A binding site made mostly of aliphatic and aromatic side chains offers few directional bonds, so a binder must match its shape while accommodating the charges scattered among them. The target here, an ArnR1-like winged helix-turn-helix domain-containing protein, presented such a site on its helices and adjoining loops. The binder was a 121-residue nanobody. All structures were modeled, and every effect on binding is a prediction drawn from them rather than a measurement.

Target sequence: MGEMNARRTKTQIYVDILRSLQRSNGRLRKTHIVYKANLTHTRLEEYLEFLLARKFIEEDGNGRQVFYKITEKGMRFLEQVTRLREISDAFGVSLY

Starting nanobody: EVQLVESGGGLVQPGGSLTLSCAASGSTGPINLMAWYRQAPGKKRELVAGIFRNGQTNYMDSVKGRFTISRDNAKNSVYLQMNSLRAEDTAVYYCTAWEIRRERGEFYEYWGQGTLVTVSS

Predicted starting complex, target first:
């Protein structure tokens, strides 16, 4: 384990985005996600594309503004990563 | 869907030995981690031992030196050799397995239904 733990992995960033949506009672625009997940707009678009493709999030809006919300599949992803972190910590290895 | 089937539980005297087995079926990819948990009556479920696909193992302190975990990657099976059994080892033992596909964002945990181990005179 080195001192470079400050930089997040892709999985940690996905988790941060999903938790931001979960904690915000449902819906966030891109600008709010950028702020809450500590990202740039360019970086956020790449992560959102992945999350949408896997159906962890979905778009929600009336065509004027796009909001993002976590899906049931996204919530299950959060649960599984949380459990995997517990095992990873117990064994001292990274599994995600 | 991965399905886990445990076997090998039973009644054994203190100081005795048992081997638990667990076979995974239905996997479409590698099973990265297999592990055993146990839950005694009135207690929280606790991690006992785990083994990675590359053969690396880890044990919780309560069983080090007495239990040995091993796996057969070709059969997707994991085994727990339990020696020097004590009354406090009495529990339902659960097999677990993880499929981990980081690039797809897929982390699936599977659980068996459990096998009872009773250590009693």
């Amino acid at each position: 384990m080195g001192e470079m733990n400050a930089r997040r992995t892709k999985t940690q960033i996905y988790v941060d985005i999903l938790r931001s949506l979960q904690r915000s009672n449902g819906r966030l625009r891109k600008t709010h996600i950028v702020y809450k997940a500590n990202l740039t707009h360019t970086r956020l678009e790449e992560y959102l594309e992945f999350l949408l493709a896997r159906k962890f999030i979905e778009e929600d809006g009336n065509g004027r503004q796009v909001f993002y919300k976590i899906t049931e599949k996204g919530m299950r992803f959060l649960e599984q990563v949380t459990r995997l972190r517990e095992i990873s910590d117990a064994f001292g290895v990274s599994l995600y | 869907e991965v399905q886990l089937v445990e076997s090998g539980g039973g009644l054994v005297q203190p100081g005795g030995s048992l081997t638990l087995s667990c076979a995974a079926s239905g996997s479409t990819g590698p099973i990265n981690l297999m592990a055993w948990y146990r839950q005694a009556p009135g207690k929280k479920r606790e991690l006992v031992a785990g083994i990675f696909r590359n053969g690396q193992t880890n044990y919780m302190d309560s069983v080090k030196g007495r239990f040995t975990i091993s796996r057969d990657n070709a059969k997707n099976s994991v085994y727990l050799q339990m020696n020097s059994l004590r009354a406090e080892d009495t529990a339902v033992y659960y097999c677990t397995a993880w499929e981990i596909r980081r690039e797809r964002g897929e982390f699936y945990e599977y659980w068996g239904q459990g096998t009872l181990v009773t250590v009693s005179s």

Each mutant was compared with the baseline, the best design at that point. Numbering runs sequentially along each chain and follows no antibody scheme.

## E106R in CDR3

Relative to the starting baseline, E106R reduced predicted binding. Binder Glu106 had formed a salt bridge with target Arg54, whereas the arginine could not be placed reliably. Reversing the charge probably turned an attraction into a repulsion, and Glu106 was kept.

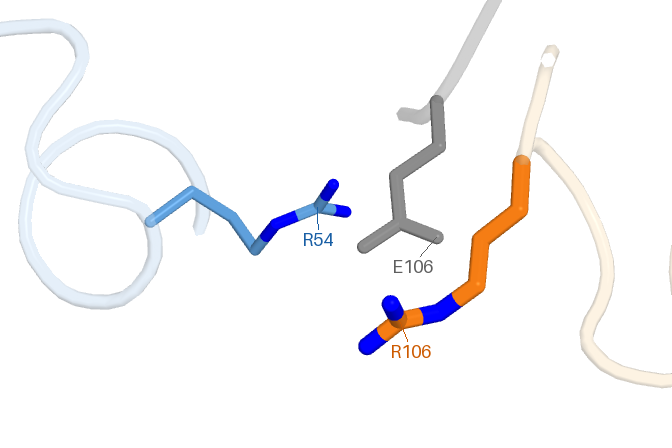
E106R near target Arg54, with the old side chain in gray, the new one in orange and the target in blue. Dashes in these pictures mark polar contacts in a single prediction; the text follows the consensus of the predictions, so the two can differ.

## I100L in CDR3

The I100L mutant was predicted to bind about as tightly as the baseline. Leucine preserved the isoleucine's contact with target Leu84 and also reached Leu95, but binder Phe107 lost touch with target Tyr96. These changes may have offset each other, and Ile100 stayed.

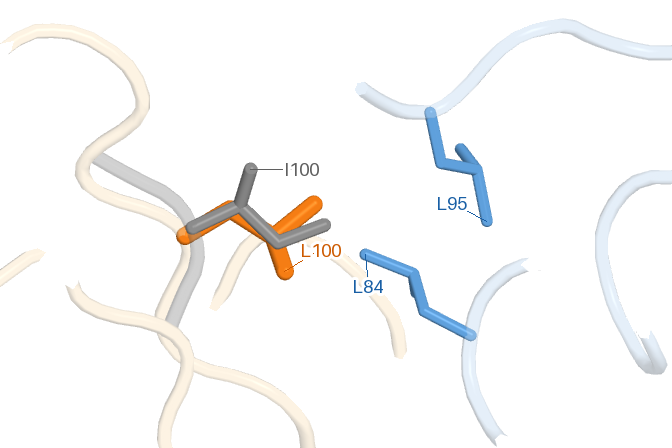
I100L with target Leu84 and Leu95.

## F107Y in CDR3

F107Y was classed as preserving predicted affinity. Like phenylalanine, tyrosine lay against target Phe77, Val81 and Leu84, but it gave up Thr11 and Tyr96. New hydrogen bonds, from binder Tyr37 to target Arg83 and from binder Arg102 to the target's Tyr96 backbone, may have compensated. The substitution was not adopted.

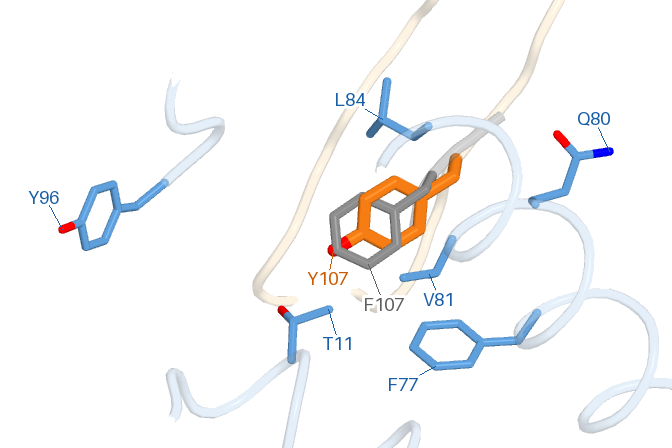
F107Y among target Thr11, Phe77, Gln80, Val81, Leu84 and Tyr96.

## F52L in CDR2

In the F52L mutant, modeled binding was stronger than in the baseline. Binder Phe52 had touched target Phe91, Val93 and Leu95. Leucine retained Phe91 and Leu95, and binder Leu33 now also met target Phe91. The smaller, branched side chain may have let that target ring settle more closely against the nanobody. This mutant became the baseline.

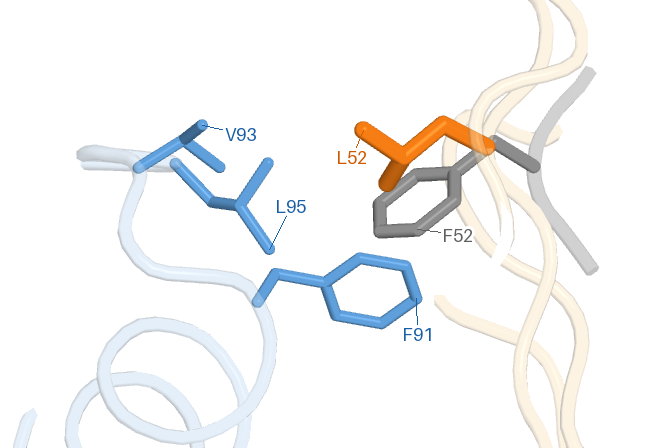
F52L with target Phe91, Val93 and Leu95.

## G50Y in CDR2

The binding prediction for G50Y was a loss. Binder Gly50 had only grazed target Phe91, while tyrosine made full contact. Binder Leu47 also gained that ring, but Leu52 lost it, and binder Leu33 exchanged target Ile87 and Phe91 for Leu95. The added bulk apparently disturbed the surrounding fit, and glycine was retained.

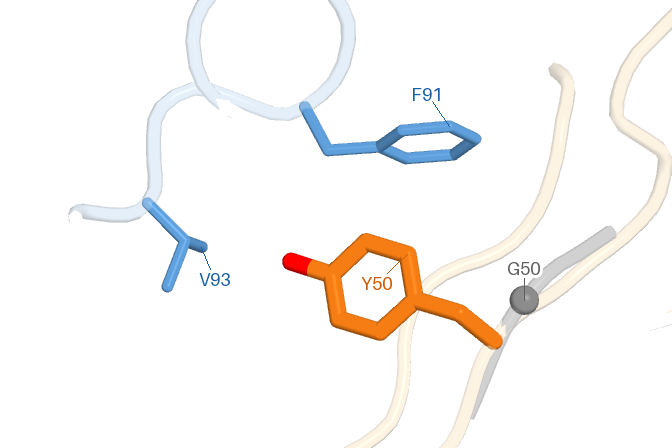
G50Y with target Phe91 and Val93.

## N58V in CDR2

With N58V in place, computed binding was about the same as for the baseline. Valine kept the contacts with target Ala90 and Phe91 but could not reproduce the asparagine's hydrogen bond to the Ala90 backbone. That bond seemed to offer little net advantage over nonpolar contact. Asn58 remained.

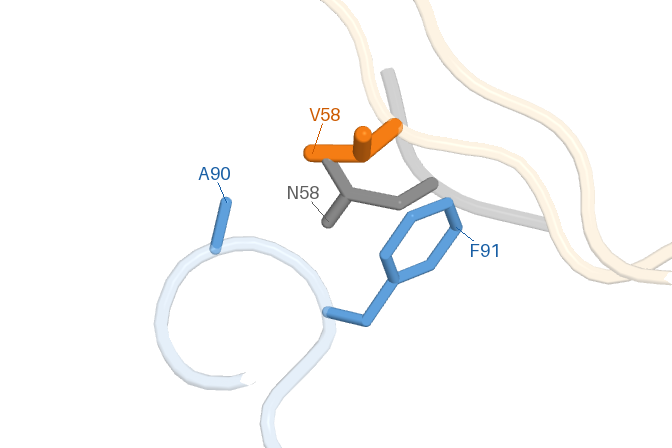
N58V with target Ala90 and Phe91.

## L52Y in CDR2

L52Y lowered predicted binding relative to the baseline. Tyrosine held on to target Leu95 but traded Phe91 for Val93. Although binder Leu47 picked up Phe91, binder Asn58 and Arg102 lost their hydrogen bonds to the target backbone at Ala90 and Ser94, and binder Arg104 approached the like-charged target Arg54. Together with F52L, this suggested that an aromatic ring fitted here less well than leucine, which was kept.

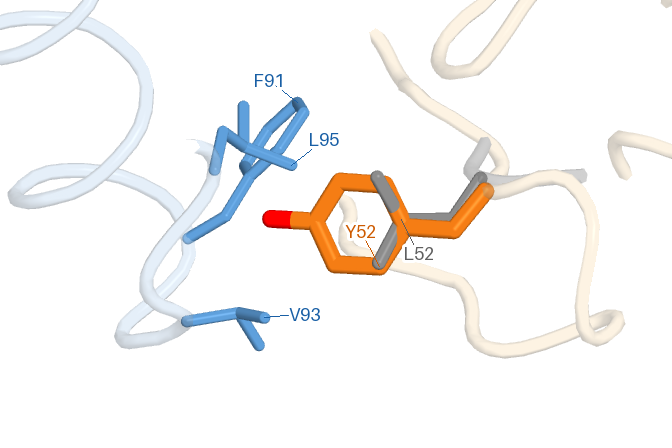
L52Y with target Phe91, Val93 and Leu95.

## I100A in CDR3

The I100A mutant was predicted to bind far less tightly than the baseline, in which Ile100 rested against target Leu84 and Leu95. The alanine's placement was too uncertain to assign contacts. Its lone methyl group was probably too short to cover those leucines, and the substitution was set aside.

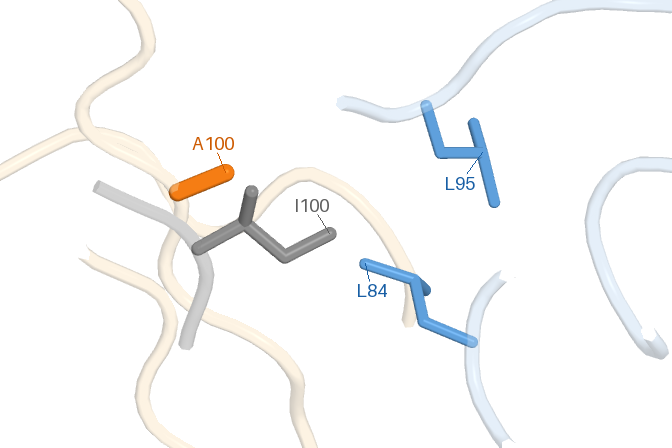
I100A with target Leu84 and Leu95.

## G50E in CDR2

G50E was classed as sharply lowering predicted affinity. Glycine had sat at the edge of target Phe91, and no dependable arrangement emerged for glutamate. As with tyrosine, crowding was a plausible cause, compounded here by the cost of stripping water from a charge beside a nonpolar ring. Gly50 stayed.

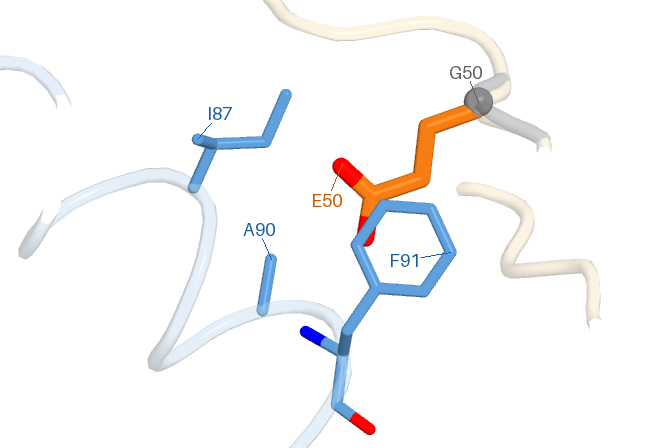
G50E superimposed on the baseline's pose, with target Ile87, Ala90 and Phe91.

## T57I in CDR2

In the T57I mutant, modeled binding was about as strong as in the baseline. Both threonine and isoleucine merely brushed target Phe91, so the extra hydrophobicity probably had little surface to act on. The baseline was unchanged.

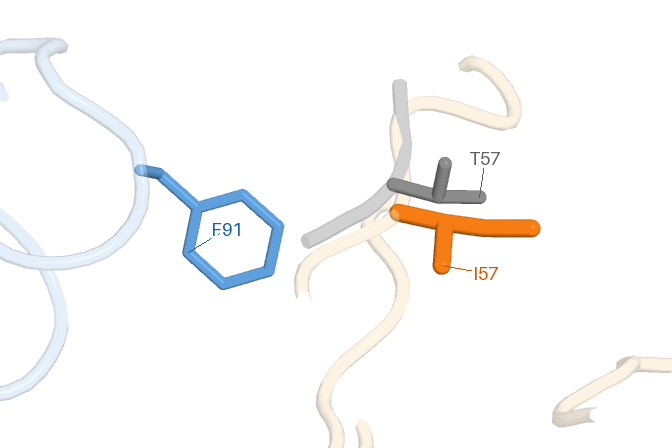
T57I with target Phe91.

## W98F in CDR3

The binding prediction for W98F was a large loss. Binder Trp98 had spanned Gln80, Arg83 and Leu84 on a target helix, but phenylalanine no longer reached Gln80. Binder Arg102 also lost its hydrogen bond to the target's Ser94 backbone. The broad indole may have both covered the helix and supported the CDR3 loop in a way the smaller ring could not. Trp98 was retained.

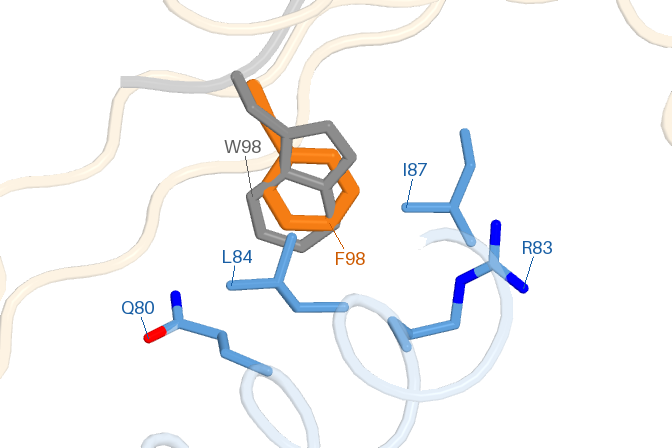
W98F with target Gln80, Arg83, Leu84 and Ile87.

## G105L in CDR3

With G105L in place, computed binding was stronger than for the baseline. Glycine had only skimmed target Phe50, Phe56 and Phe77, whereas leucine nestled against these rings and reached Thr11 and Tyr14. Filling this aromatic pocket apparently outweighed the loss of hydrogen bonds from binder Arg102 to the target's Ser94 backbone and between the binder's Arg104 backbone and target Arg54. G105L joined F52L in the baseline.

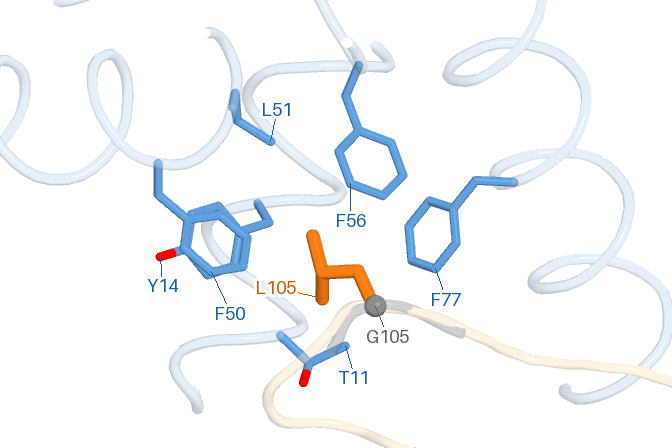
G105L among target Thr11, Tyr14, Phe50, Leu51, Phe56 and Phe77.

## L105N in CDR3

Relative to the new baseline, L105N greatly reduced predicted binding. Asparagine hydrogen-bonded to target Thr11 and still touched Tyr14 and Phe50, but lost Phe56 and Phe77. Binder Trp98 parted from target Arg83, and binder Arg102 swapped its hydrogen bond to the target's Leu95 backbone for simple contact. Because asparagine is fairly close to leucine in shape, its polarity was the likely mismatch with the pocket. Leu105 was kept.

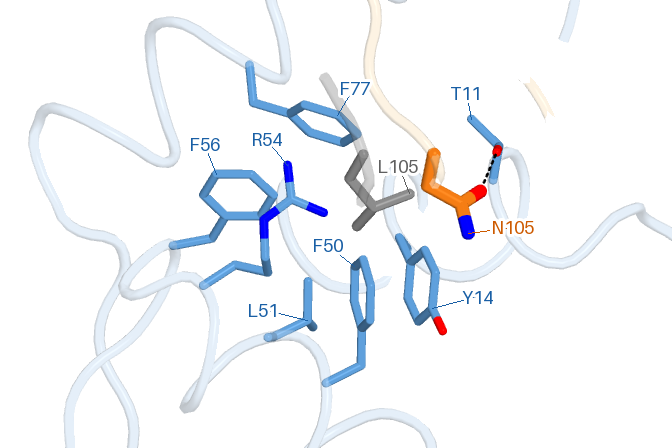
L105N among target Thr11, Tyr14, Phe50, Leu51, Arg54, Phe56 and Phe77.

## I100Y in CDR3

The I100Y mutant was predicted to bind less tightly than the baseline. Tyrosine left target Leu84 for Tyr96 and Thr11, hydrogen-bonding to the latter. Binder Phe107 shifted from target Thr11 to Gln80, while binder Arg102 lost its hold on target Tyr96 and the Leu95 backbone. Alongside the leucine and alanine results, this pointed to a preference for a medium-sized aliphatic side chain against Leu84. Ile100 remained.

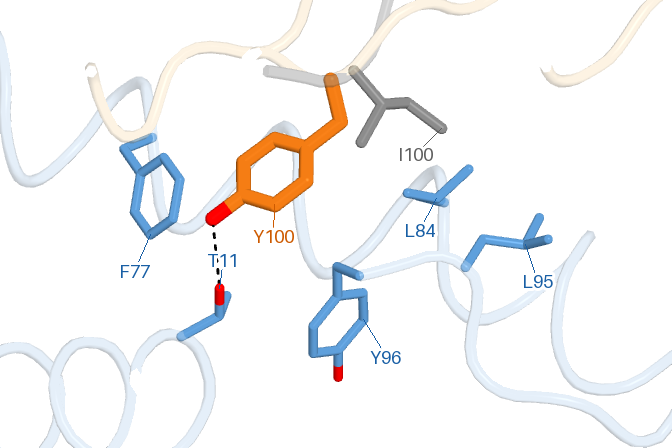
I100Y with target Thr11, Phe77, Leu84, Leu95 and Tyr96.

## N58V with Leu105 present

On the baseline that now carried Leu105, N58V was again classed as preserving predicted affinity. Valine gave up the hydrogen bond to the target's Ala90 backbone, lay against that residue instead and maintained contact with Phe91. The exchange appeared roughly even and was not carried forward.

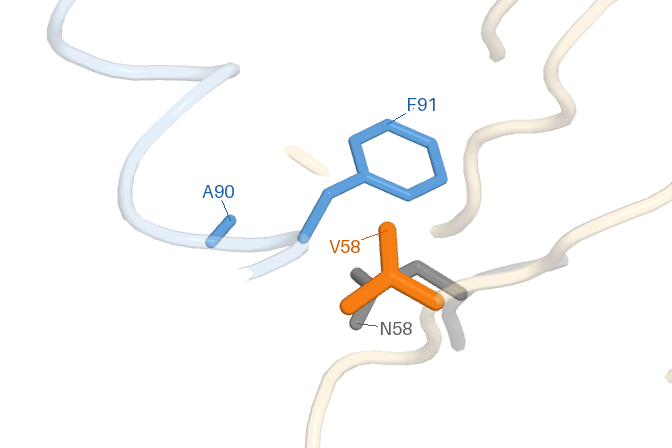
N58V beside target Ala90 and Phe91.

## N58Y in CDR2

In the N58Y mutant, modeled binding was about as strong as in the baseline. Tyrosine likewise touched target Ala90 and Phe91 without the backbone hydrogen bond. Tolerance of such different side chains suggested that this position had room to spare. Asn58 stayed.

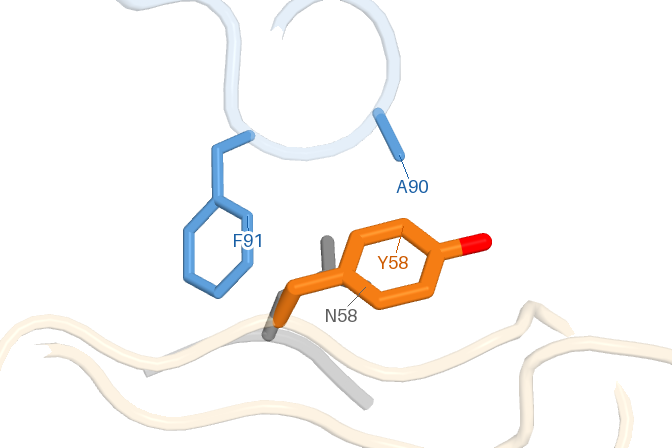
N58Y with target Ala90 and Phe91.

## F107N in CDR3

The binding prediction for F107N was a loss. Asparagine kept target Leu84 but gave up Thr11, Phe77, Val81 and Tyr96. It gained contact with target Gln80, including a hydrogen bond through its own backbone, and binder Arg102 bonded to the target's Ser94 backbone. These polar gains apparently could not replace the nonpolar coverage that either phenylalanine or tyrosine supplied. Phe107 was retained.

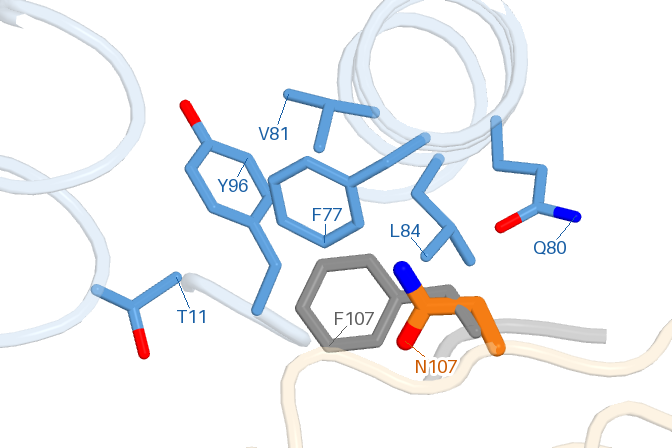
F107N among target Thr11, Phe77, Gln80, Val81, Leu84 and Tyr96.

## The design and the site

The best design carried F52L and G105L. It was predicted to bind far better than the starting nanobody, and its interface was modeled with moderate confidence.

Final nanobody: EVQLVESGGGLVQPGGSLTLSCAASGSTGPINLMAWYRQAPGKKRELVAGILRNGQTNYMDSVKGRFTISRDNAKNSVYLQMNSLRAEDTAVYYCTAWEIRRERLEFYEYWGQGTLVTVSS

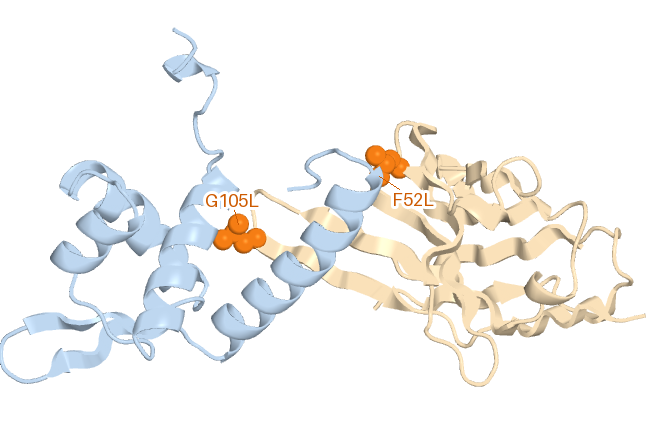
The whole final complex, with the target in pale blue, the binder in pale orange and the side chains introduced by F52L and G105L as orange spheres.

The predictions favored a binder with nonpolar side chains sized to each part of the site. In CDR3, this meant a broad Trp98 across the target helix from Gln80 to Ile87, a medium aliphatic residue at 100 against target Leu84, Leu105 in the pocket lined by target Tyr14, Phe50, Phe56 and Phe77, and an aromatic ring at 107 over target Phe77, Val81 and Leu84. Around target Phe91, they favored leucine at binder position 52 and glycine at 50, with Leu33 adding contact, while positions 57 and 58 tolerated the substitutions tried. Acidic partners appeared to suit the target's arginines: binder Glu109 paired with Arg83, though it was never varied, and Glu106 paired with Arg54 in the starting model.

The changes to avoid, on these predictions, were bulk or charge at binder position 50, aromatic rings at 52 and 100, smaller side chains at 98 and 100, a positive charge at 106, and a small polar residue at 105 or 107, even where it brought a new hydrogen bond.